Scientist: The target is a cold-shock DNA-binding domain protein from Chlorobiales: MERSKVKWFDGKKGYGFIVNPNGGEDVFVHFSAIVSEQTFKVLNQDADVEFVLEKTQKGYQAKNVRELNADTGTEVPQSGPSVAG

The starting minibinder is: SKSLFNKTDKEVKRVIKRVIKRIAKKKGISASLISLKKMLRIYRERRDRNRRVGPTSVWNLVMAMSWDALDMLGLYDIVDVDDLIVVLLDELN

Computed backbone of the complex, before any changes:
Amino acid sequence: MERSKVKWFDGKKGYGFIVNPNGGEDVFVHFSAIVSEQTFKVLNQDADVEFVLEKTQKGYQAKNVRELNADTGTEVPQSGPSVAG
Amino acid sequence: SKSLFNKTDKEVKRVIKRVIKRIAKKKGISASLISLKKMLRIYRERRDRNRRVGPTSVWNLVMAMSWDALDMLGLYDIVDVDDLIVVLLDELN
């Protein structure tokens, strides 16, 4: 599991990029790799995310991408106040 | 590797035509199912975005173009995104 920030995500096109936590090429993310309860699976620009970094022969992409609570540093899978509310 | 953003529209058109022919051959479909005009629009949109947000790698360009093509051309049931990625990487790298 890696943590980083969303560089940008285009909700209409359903893909974007995450800043590579190791300083290399940006990590591609498609909406199908986002784990969310929302019907529209999107990421917010500059949001903190946790993900599995998948190395392909030619680059990186993200799997199991979860947006984290921005102010707490808590992982999204945790049952937090937003889910209980 | 090679900069696509310094190529003329004619040079890019030749590359994209080769990409279309290779994908069509690989999938056993007519090349006419893959719009050259829409593929060139996708490229120009990526070029314009890179002017605003800075450089991106060939990999990231190809990933963006591949998914844009599936969406804008309605190819979901005809072409796999991986086929687009492989051909685009080979022609653009």
């Amino acid at each position: 599991m890696e943590r980083s920030k969303v560089k940008w995500f285009d909700g209409k096109k359903g893909y974007g990029f995450i800043v590579n936590p190791n300083g290399g090429e940006d990590v591609f993310v498609h909406f199908s790799a986002i784990v969310s309860e929302q019907t529209f699976k999107v990421l917010n620009q500059d949001a903190d995310v946790e993900f599995v970094l998948e190395k392909t022969q030619k680059g990186y992409q993200a799997k199991n991408v979860r947006e984290l609570n921005a102010d707490t540093g808590t992982e999204v899978p945790q049952s937090g106040p937003s889910v209980a509310g | 590797s090679k900069s696509l953003f310094n190529k003329t529209d004619k040079e890019v058109k030749r590359v994209i035509k080769r990409v279309i022919k290779r994908i069509a051959k690989k999938k056993g479909i007519s090349a006419s199912l893959i719009s050259l005009k829409k593929m060139l629009r996708i490229y120009r949109e990526r070029r314009d975005r890179n002017r605003r947000v800075g450089p991106t790698s060939v990999w990231n360009l190809v990933m963006a173009m591949s998914w844009d093509a599936l969406d804008m051309l309605g190819l979901y049931d005809i072409v796999d995104v991986d086929d687009l990625i492989v051909v685009l990487l080979d022609e653009l790298n």

Colleague: Every structure and outcome here is computed, with no binding measurements behind it.

Scientist: What does R46E do in helix 2? The binder's Arg46 hydrogen-bonds to target Tyr15 and sits near the like-charged Lys13.

Colleague: Predicted binding is about the same, so the starting design stays as the template, our best so far. Glu46 keeps the hydrogen bond, rests against Tyr15 and forms a salt bridge with Lys13. Either charge seems acceptable here.

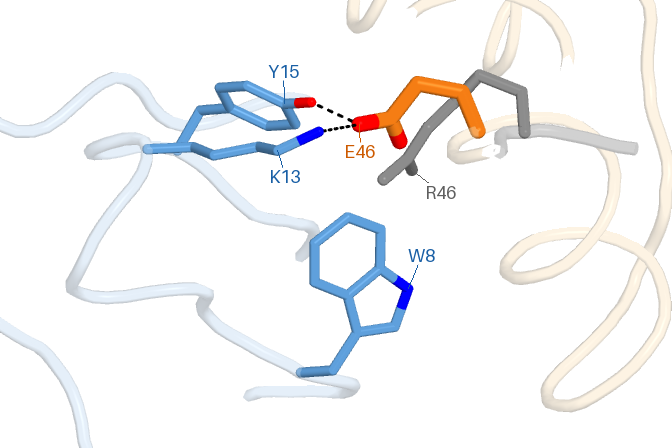
R46E near target Trp8, Lys13 and Tyr15, with the old side chain gray, the new one orange and target residues blue. Throughout, dashed lines are the polar contacts of just the one model drawn; some don't hold up in repeat predictions, and the text doesn't count them.

Scientist: And D68L in helix 3? Asp68 lies against target Lys13 and Tyr15, making a salt bridge and a hydrogen bond, respectively.

Colleague: The calculation strongly disfavors it and gives no reliable binding arrangement. Leucine can form neither polar interaction, which probably explains the loss.

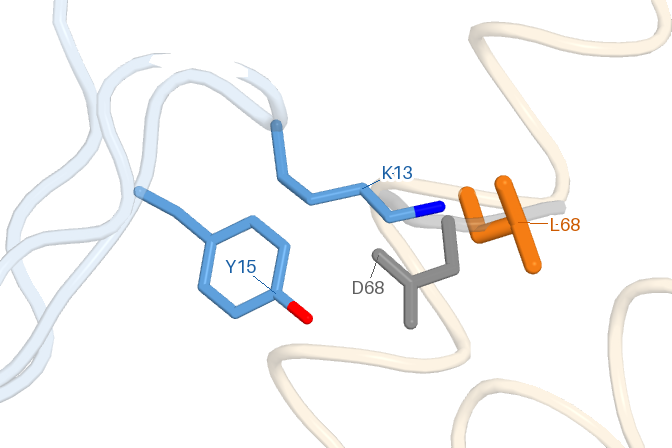
D68L beside target Lys13 and Tyr15.

Scientist: Its neighbor Trp67 contacts target Tyr15, Phe28 and His30. What about W67K?

Colleague: That is predicted to weaken binding greatly, leaving the binder's placement uncertain. A flexible, charged lysine is probably a poor substitute for a broad ring on this aromatic patch.

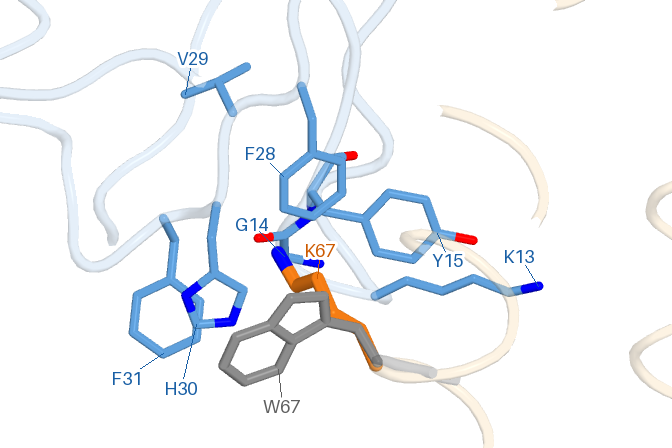
W67K with target Tyr15, Phe28, His30 and their neighbors.

Scientist: How does R49K/N60A fare? Arg49 in helix 2 touches target Trp8 and pairs with Asp10. Asn60 in helix 3 touches target Phe17 and Asp26, hydrogen-bonding to the latter's backbone.

Colleague: It is disfavored by the calculation, with no dependable contacts to read. Lysine keeps the charge while alanine loses the hydrogen-bonding amide, so I suspect N60A, though neither substitution is isolated.

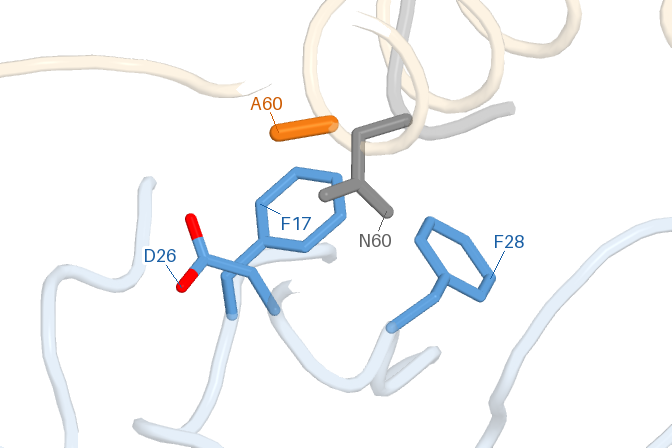
N60A near target Phe17, Asp26 and Phe28.

Scientist: E45V replaces a helix 2 glutamate that forms a salt bridge with target Lys13. Does that matter?

Colleague: Predicted binding hardly changes, and the template stays. Val45 makes no lasting target contact, so that bridge appears dispensable.

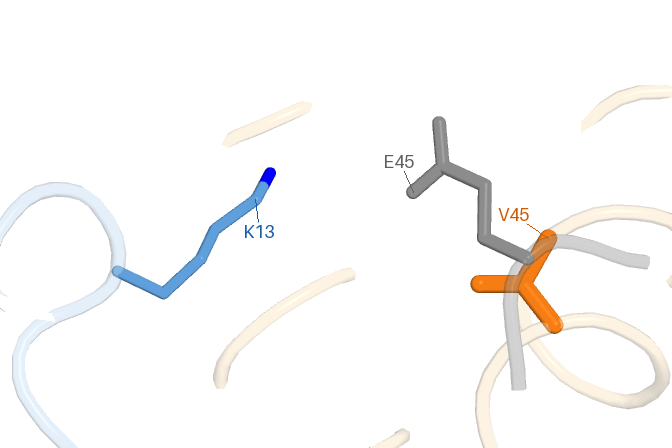
E45V beside target Lys13.

Scientist: What about R46W/N60Y, at the residues that hydrogen-bond to target Tyr15 and the Asp26 backbone?

Colleague: The calculation heavily disfavors the pair and cannot place the binder reliably. Either large ring might crowd the interface or disrupt a hydrogen bond.

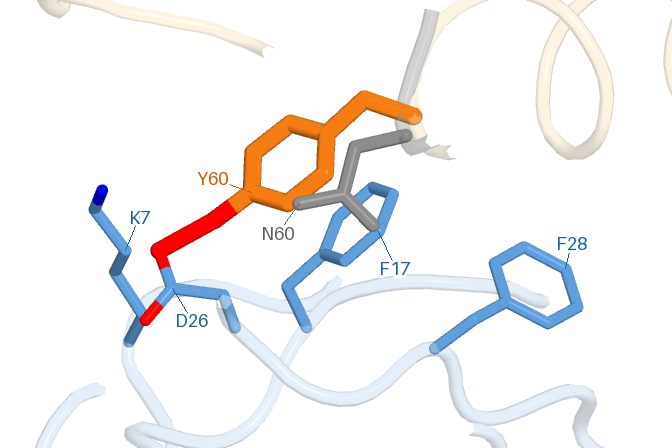
N60Y among target Lys7, Phe17, Asp26 and Phe28.

Scientist: And W59L/W67V in helix 3? Trp59 lies against target Lys58 and Gly59 and hydrogen-bonds to the Tyr60 backbone, while Trp67 covers the aromatic patch.

Colleague: Binding is predicted to weaken sharply, and no trustworthy complex emerges. The smaller side chains probably cover too little surface, though their effects cannot be separated.

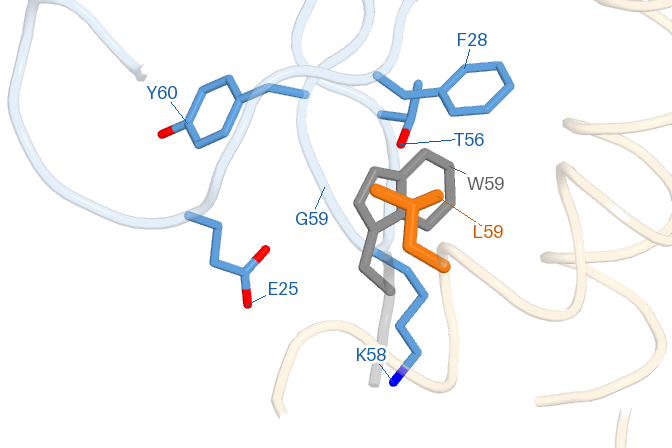
W59L near target Lys58, Gly59 and Tyr60.

Scientist: A64F/W67F changes that same Trp67 along with Ala64, which touches target Tyr15 from helix 3. What happens?

Colleague: It is strongly disfavored by the calculation, with the binder's position left unresolved. Phenylalanine may be too bulky at 64, an inadequate replacement at 67, or both.

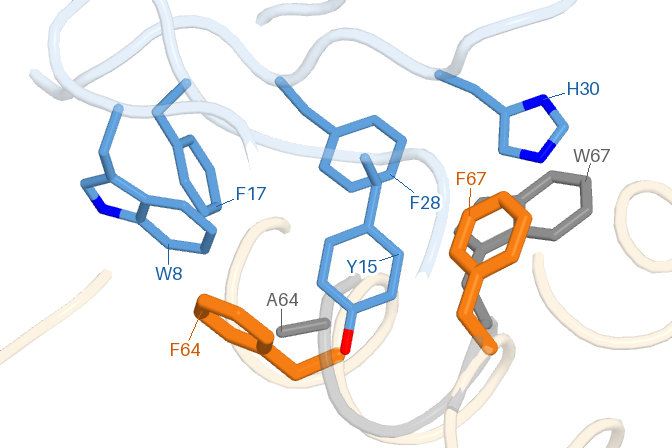
A64F/W67F facing target Trp8, Tyr15, Phe17, Phe28 and His30.

Scientist: What about N50L/V86D? Asn50 in helix 2 has no stable target contact, and Val86 in helix 4 only grazes target Lys58.

Colleague: This is predicted to strengthen binding greatly and becomes the template. Leu50 meets target Phe17, and Asp86 forms a salt bridge with Lys58. The binder's Pro55 also gains contact with target Gly24 and a backbone hydrogen bond to Asp26. Covering an aromatic ring and complementing a positive charge could both contribute.

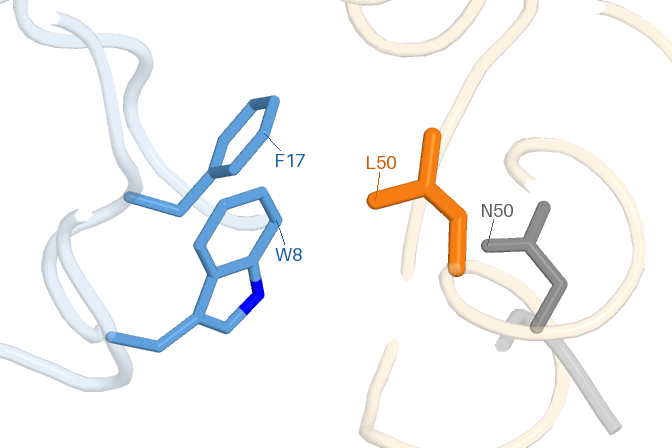
N50L beside target Trp8 and Phe17.

Scientist: How does W59K do on this template? Trp59 still touches target Lys58 and Gly59 and bonds to the Tyr60 backbone.

Colleague: The calculation disfavors it, so it is set aside. Lys59 keeps the packing but loses the hydrogen bond. Although the binder's Asp82 and Ile85 reach Lys58, Leu50 and Pro55 lose their newly gained contacts, suggesting an unhelpful shift across the interface.

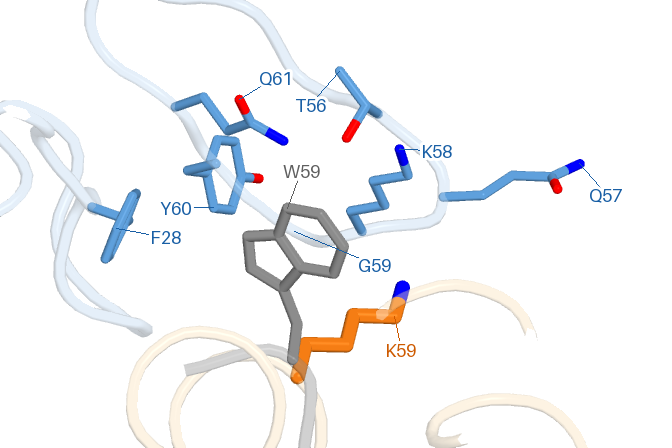
W59K alongside target Gln57, Lys58, Gly59 and Tyr60.

Scientist: And R49K/P55V? Arg49 rests on target Trp8. Pro55, in the binder's loop, touches target Gly24 and Glu25 and shares a backbone hydrogen bond with Asp26.

Colleague: The pair is favored by the calculation and carried forward. Lys49 stays on Trp8, while Val55 contacts target Phe17 instead. The binder's Val53 now meets Trp8, and its Gly54 backbone bonds to target Lys7. Binder Asp71 also takes over the Lys13 salt bridge from Asp68. Removing proline may let the loop settle onto the aromatic surface, but either substitution could contribute.

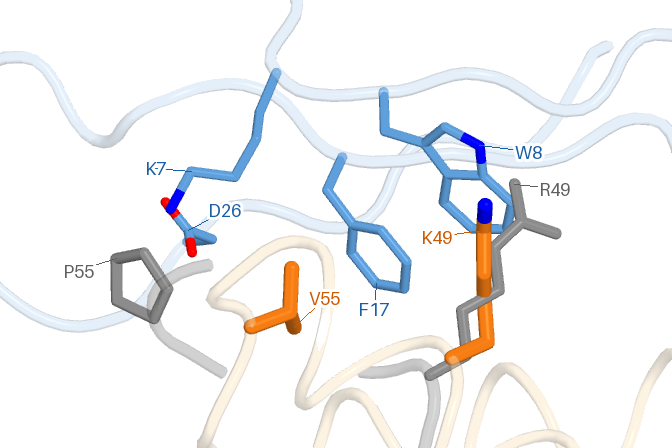
R49K/P55V near target Lys7, Trp8, Phe17 and Asp26.

Scientist: What does S57H/N60L do? The loop's Ser57 touches target Glu25, and Asn60 still contacts target Phe17 and the Asp26 backbone.

Colleague: It is predicted to weaken binding severely, with no reliable geometry. Every design replacing Asn60 has lost ground, suggesting that its amide matters, although each carries another substitution.

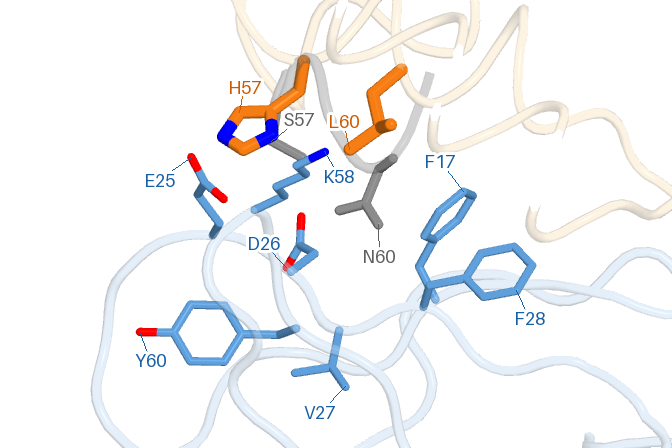
S57H/N60L around target Phe17, Glu25 and Asp26.

Scientist: What about W59K on the current template? Trp59 has the same contacts with target Lys58, Gly59 and Tyr60 as before.

Colleague: Here it is predicted to strengthen binding, and it joins the template. Lys59 lies along Lys58 and Gly59 and hydrogen-bonds to the backbone of target Gln57, while the binder's Asp82 and Ile85 close against Lys58. This time Leu50 keeps its Phe17 contact. The preceding R49K/P55V may hold the binder where lysine fits better, so a substitution's value can depend on its background.

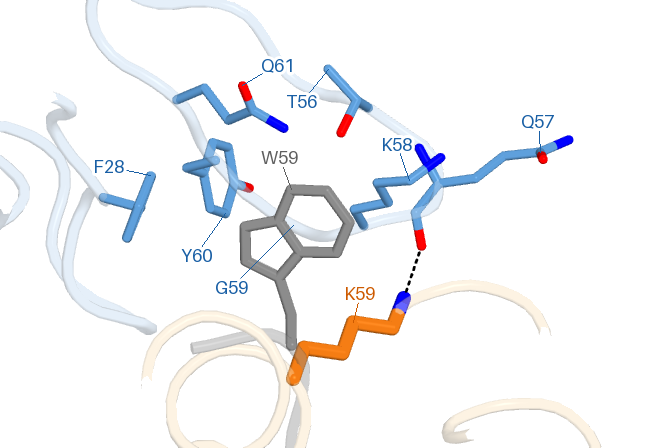
W59K alongside target Gln57, Lys58, Gly59 and Tyr60.

Scientist: How does G54H/M63N fare? The loop's Gly54 hydrogen-bonds through its backbone to target Lys7, and Met63 in helix 3 rests against target Phe28 and Lys58.

Colleague: It is strongly disfavored by the calculation, and the complex is too uncertain to show new contacts. Histidine may not suit a loop shape that glycine allows, and the shorter, polar asparagine may leave Phe28 uncovered. Either could account for the loss.

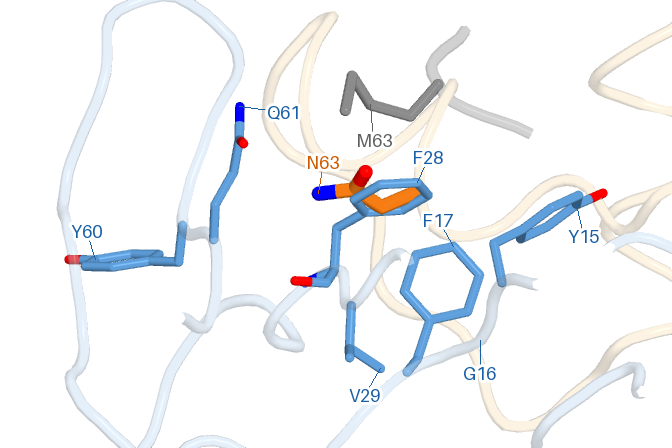
M63N near target Tyr15, Phe17, Phe28 and their neighbors.

Scientist: Asp82 in helix 4 touches target Lys58 in the template. What does D82E change?

Colleague: The calculation is essentially indifferent, so Asp82 stays. Glu82 adds a salt bridge to Lys58, perhaps redundant because the binder's Asp86 already supplies one.

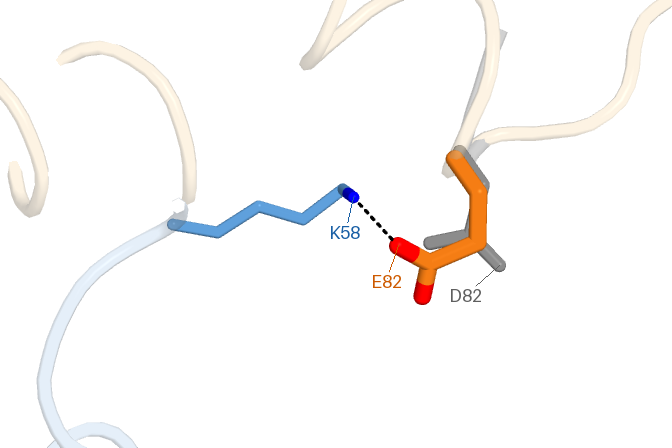
D82E beside target Lys58.

Scientist: And D82N/I85V, where both helix 4 residues lean on target Lys58?

Colleague: Predicted binding is again similar, and the template is retained. Asn82 and Val85 both keep that contact, so these positions appear to tolerate modest changes.

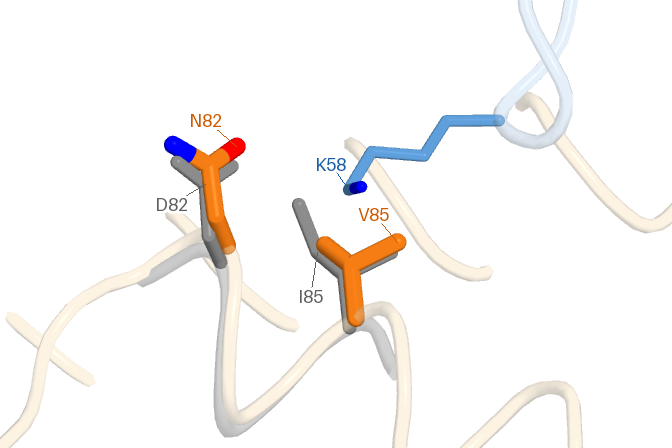
D82N/I85V beside target Lys58.

Scientist: How about V55Y/I85W? Val55 sits on target Phe17, and Ile85 on target Lys58.

Colleague: The calculation strongly disfavors it. Trp85 still reaches Lys58, but Tyr55 leaves Phe17 for target Glu25 and Asp26, and the binder's Gly54 loses its bond to Lys7. A displaced loop is a plausible cause, though Trp85 may share the blame.

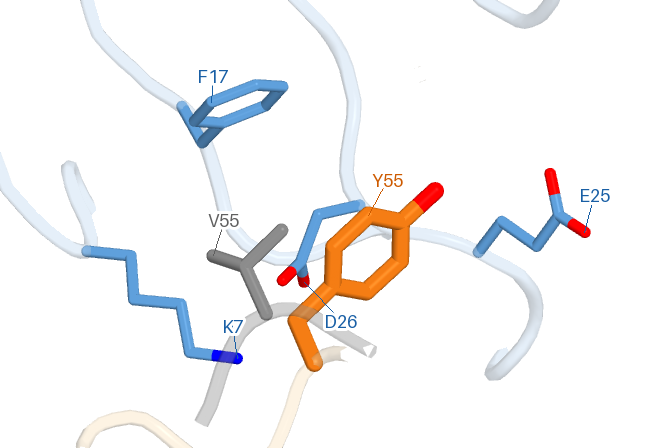
V55Y among target Lys7, Phe17, Glu25 and Asp26.

Scientist: What happens with L50Y/A64V? Leu50 spans target Trp8 and Phe17, while Ala64 touches target Tyr15 and bonds to it through its own backbone.

Colleague: Binding is predicted to weaken greatly. Tyr50 keeps only Trp8, while Val64 touches target Tyr15, Phe17 and Phe28. The binder's Lys49 leaves Trp8, and its Arg46 loses a salt bridge to target Asp10. The added bulk may push helix 2 out of position.

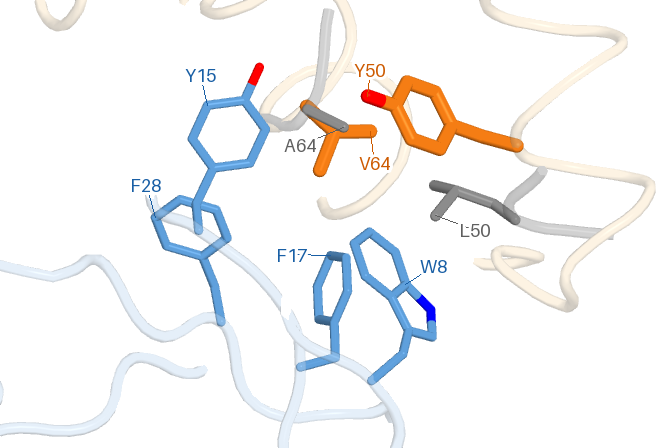
L50Y/A64V facing target Trp8, Tyr15, Phe17 and Phe28.

Scientist: And D68R? Asp68 still lies against target Lys13 and Tyr15, hydrogen-bonding to the tyrosine.

Colleague: It is heavily disfavored by the calculation. Arg68 only brushes Lys13, the hydrogen bond disappears, and the binder's Trp67 loses Tyr15. Together with D68L, this suggests a need for a short hydrogen-bond acceptor whose charge suits the nearby lysine.

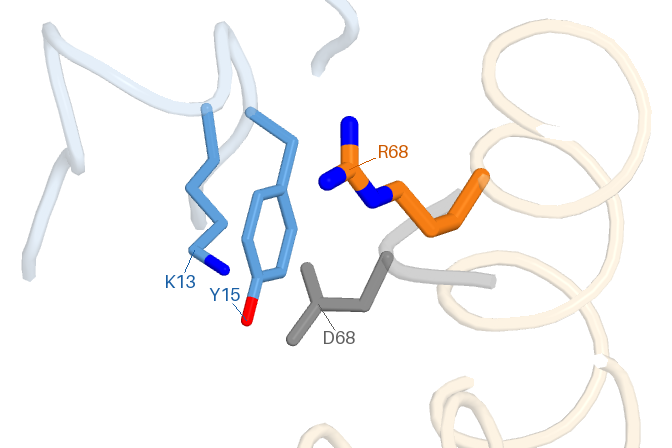
D68R beside target Lys13 and Tyr15.

Scientist: Which design comes out best overall?

Colleague: The one combining N50L/V86D, R49K/P55V and W59K, which is predicted to bind far more strongly than the start: SKSLFNKTDKEVKRVIKRVIKRIAKKKGISASLISLKKMLRIYRERRDKLRRVGVTSVKNLVMAMSWDALDMLGLYDIVDVDDLIDVLLDELN

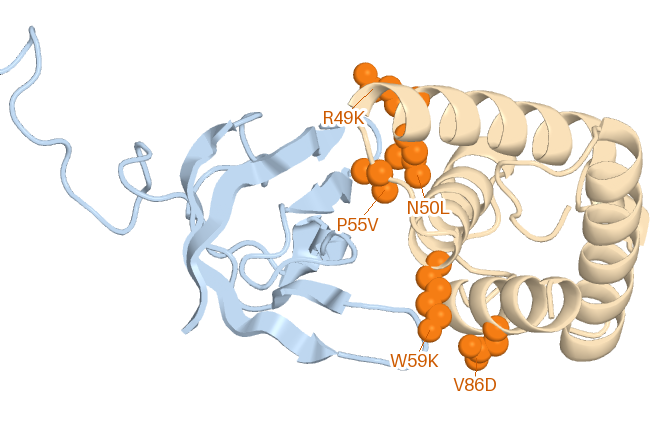
The whole final complex, with the target pale blue, the binder pale orange and side chains differing from the start as orange spheres.

Scientist: So what does this target want from a binder?

Colleague: The predictions favor hydrophobic cover for its aromatic face: Trp67 over target Tyr15, Phe28 and His30, Leu50 and Val55 on target Phe17, Met63 on target Phe28, and a small Ala64 against Tyr15. They also favor short polar side chains at binder positions 60 and 68, with asparagine bonding to the target's Asp26 backbone and aspartate to Tyr15. Around target Lys58, they prefer an acidic Asp86 and, once Lys49 and Val55 are present, Lys59.

Binder positions 45, 46, 82 and 85 allow some variation, and extra salt bridges from 46 or 82 bring no clear predicted gain. The calculation argues against replacing Trp67 or Asp68 and, less certainly because those substitutions come in pairs, against replacing Gly54, Asn60 or Met63, enlarging Ala64 or putting tyrosine at 50 or 55.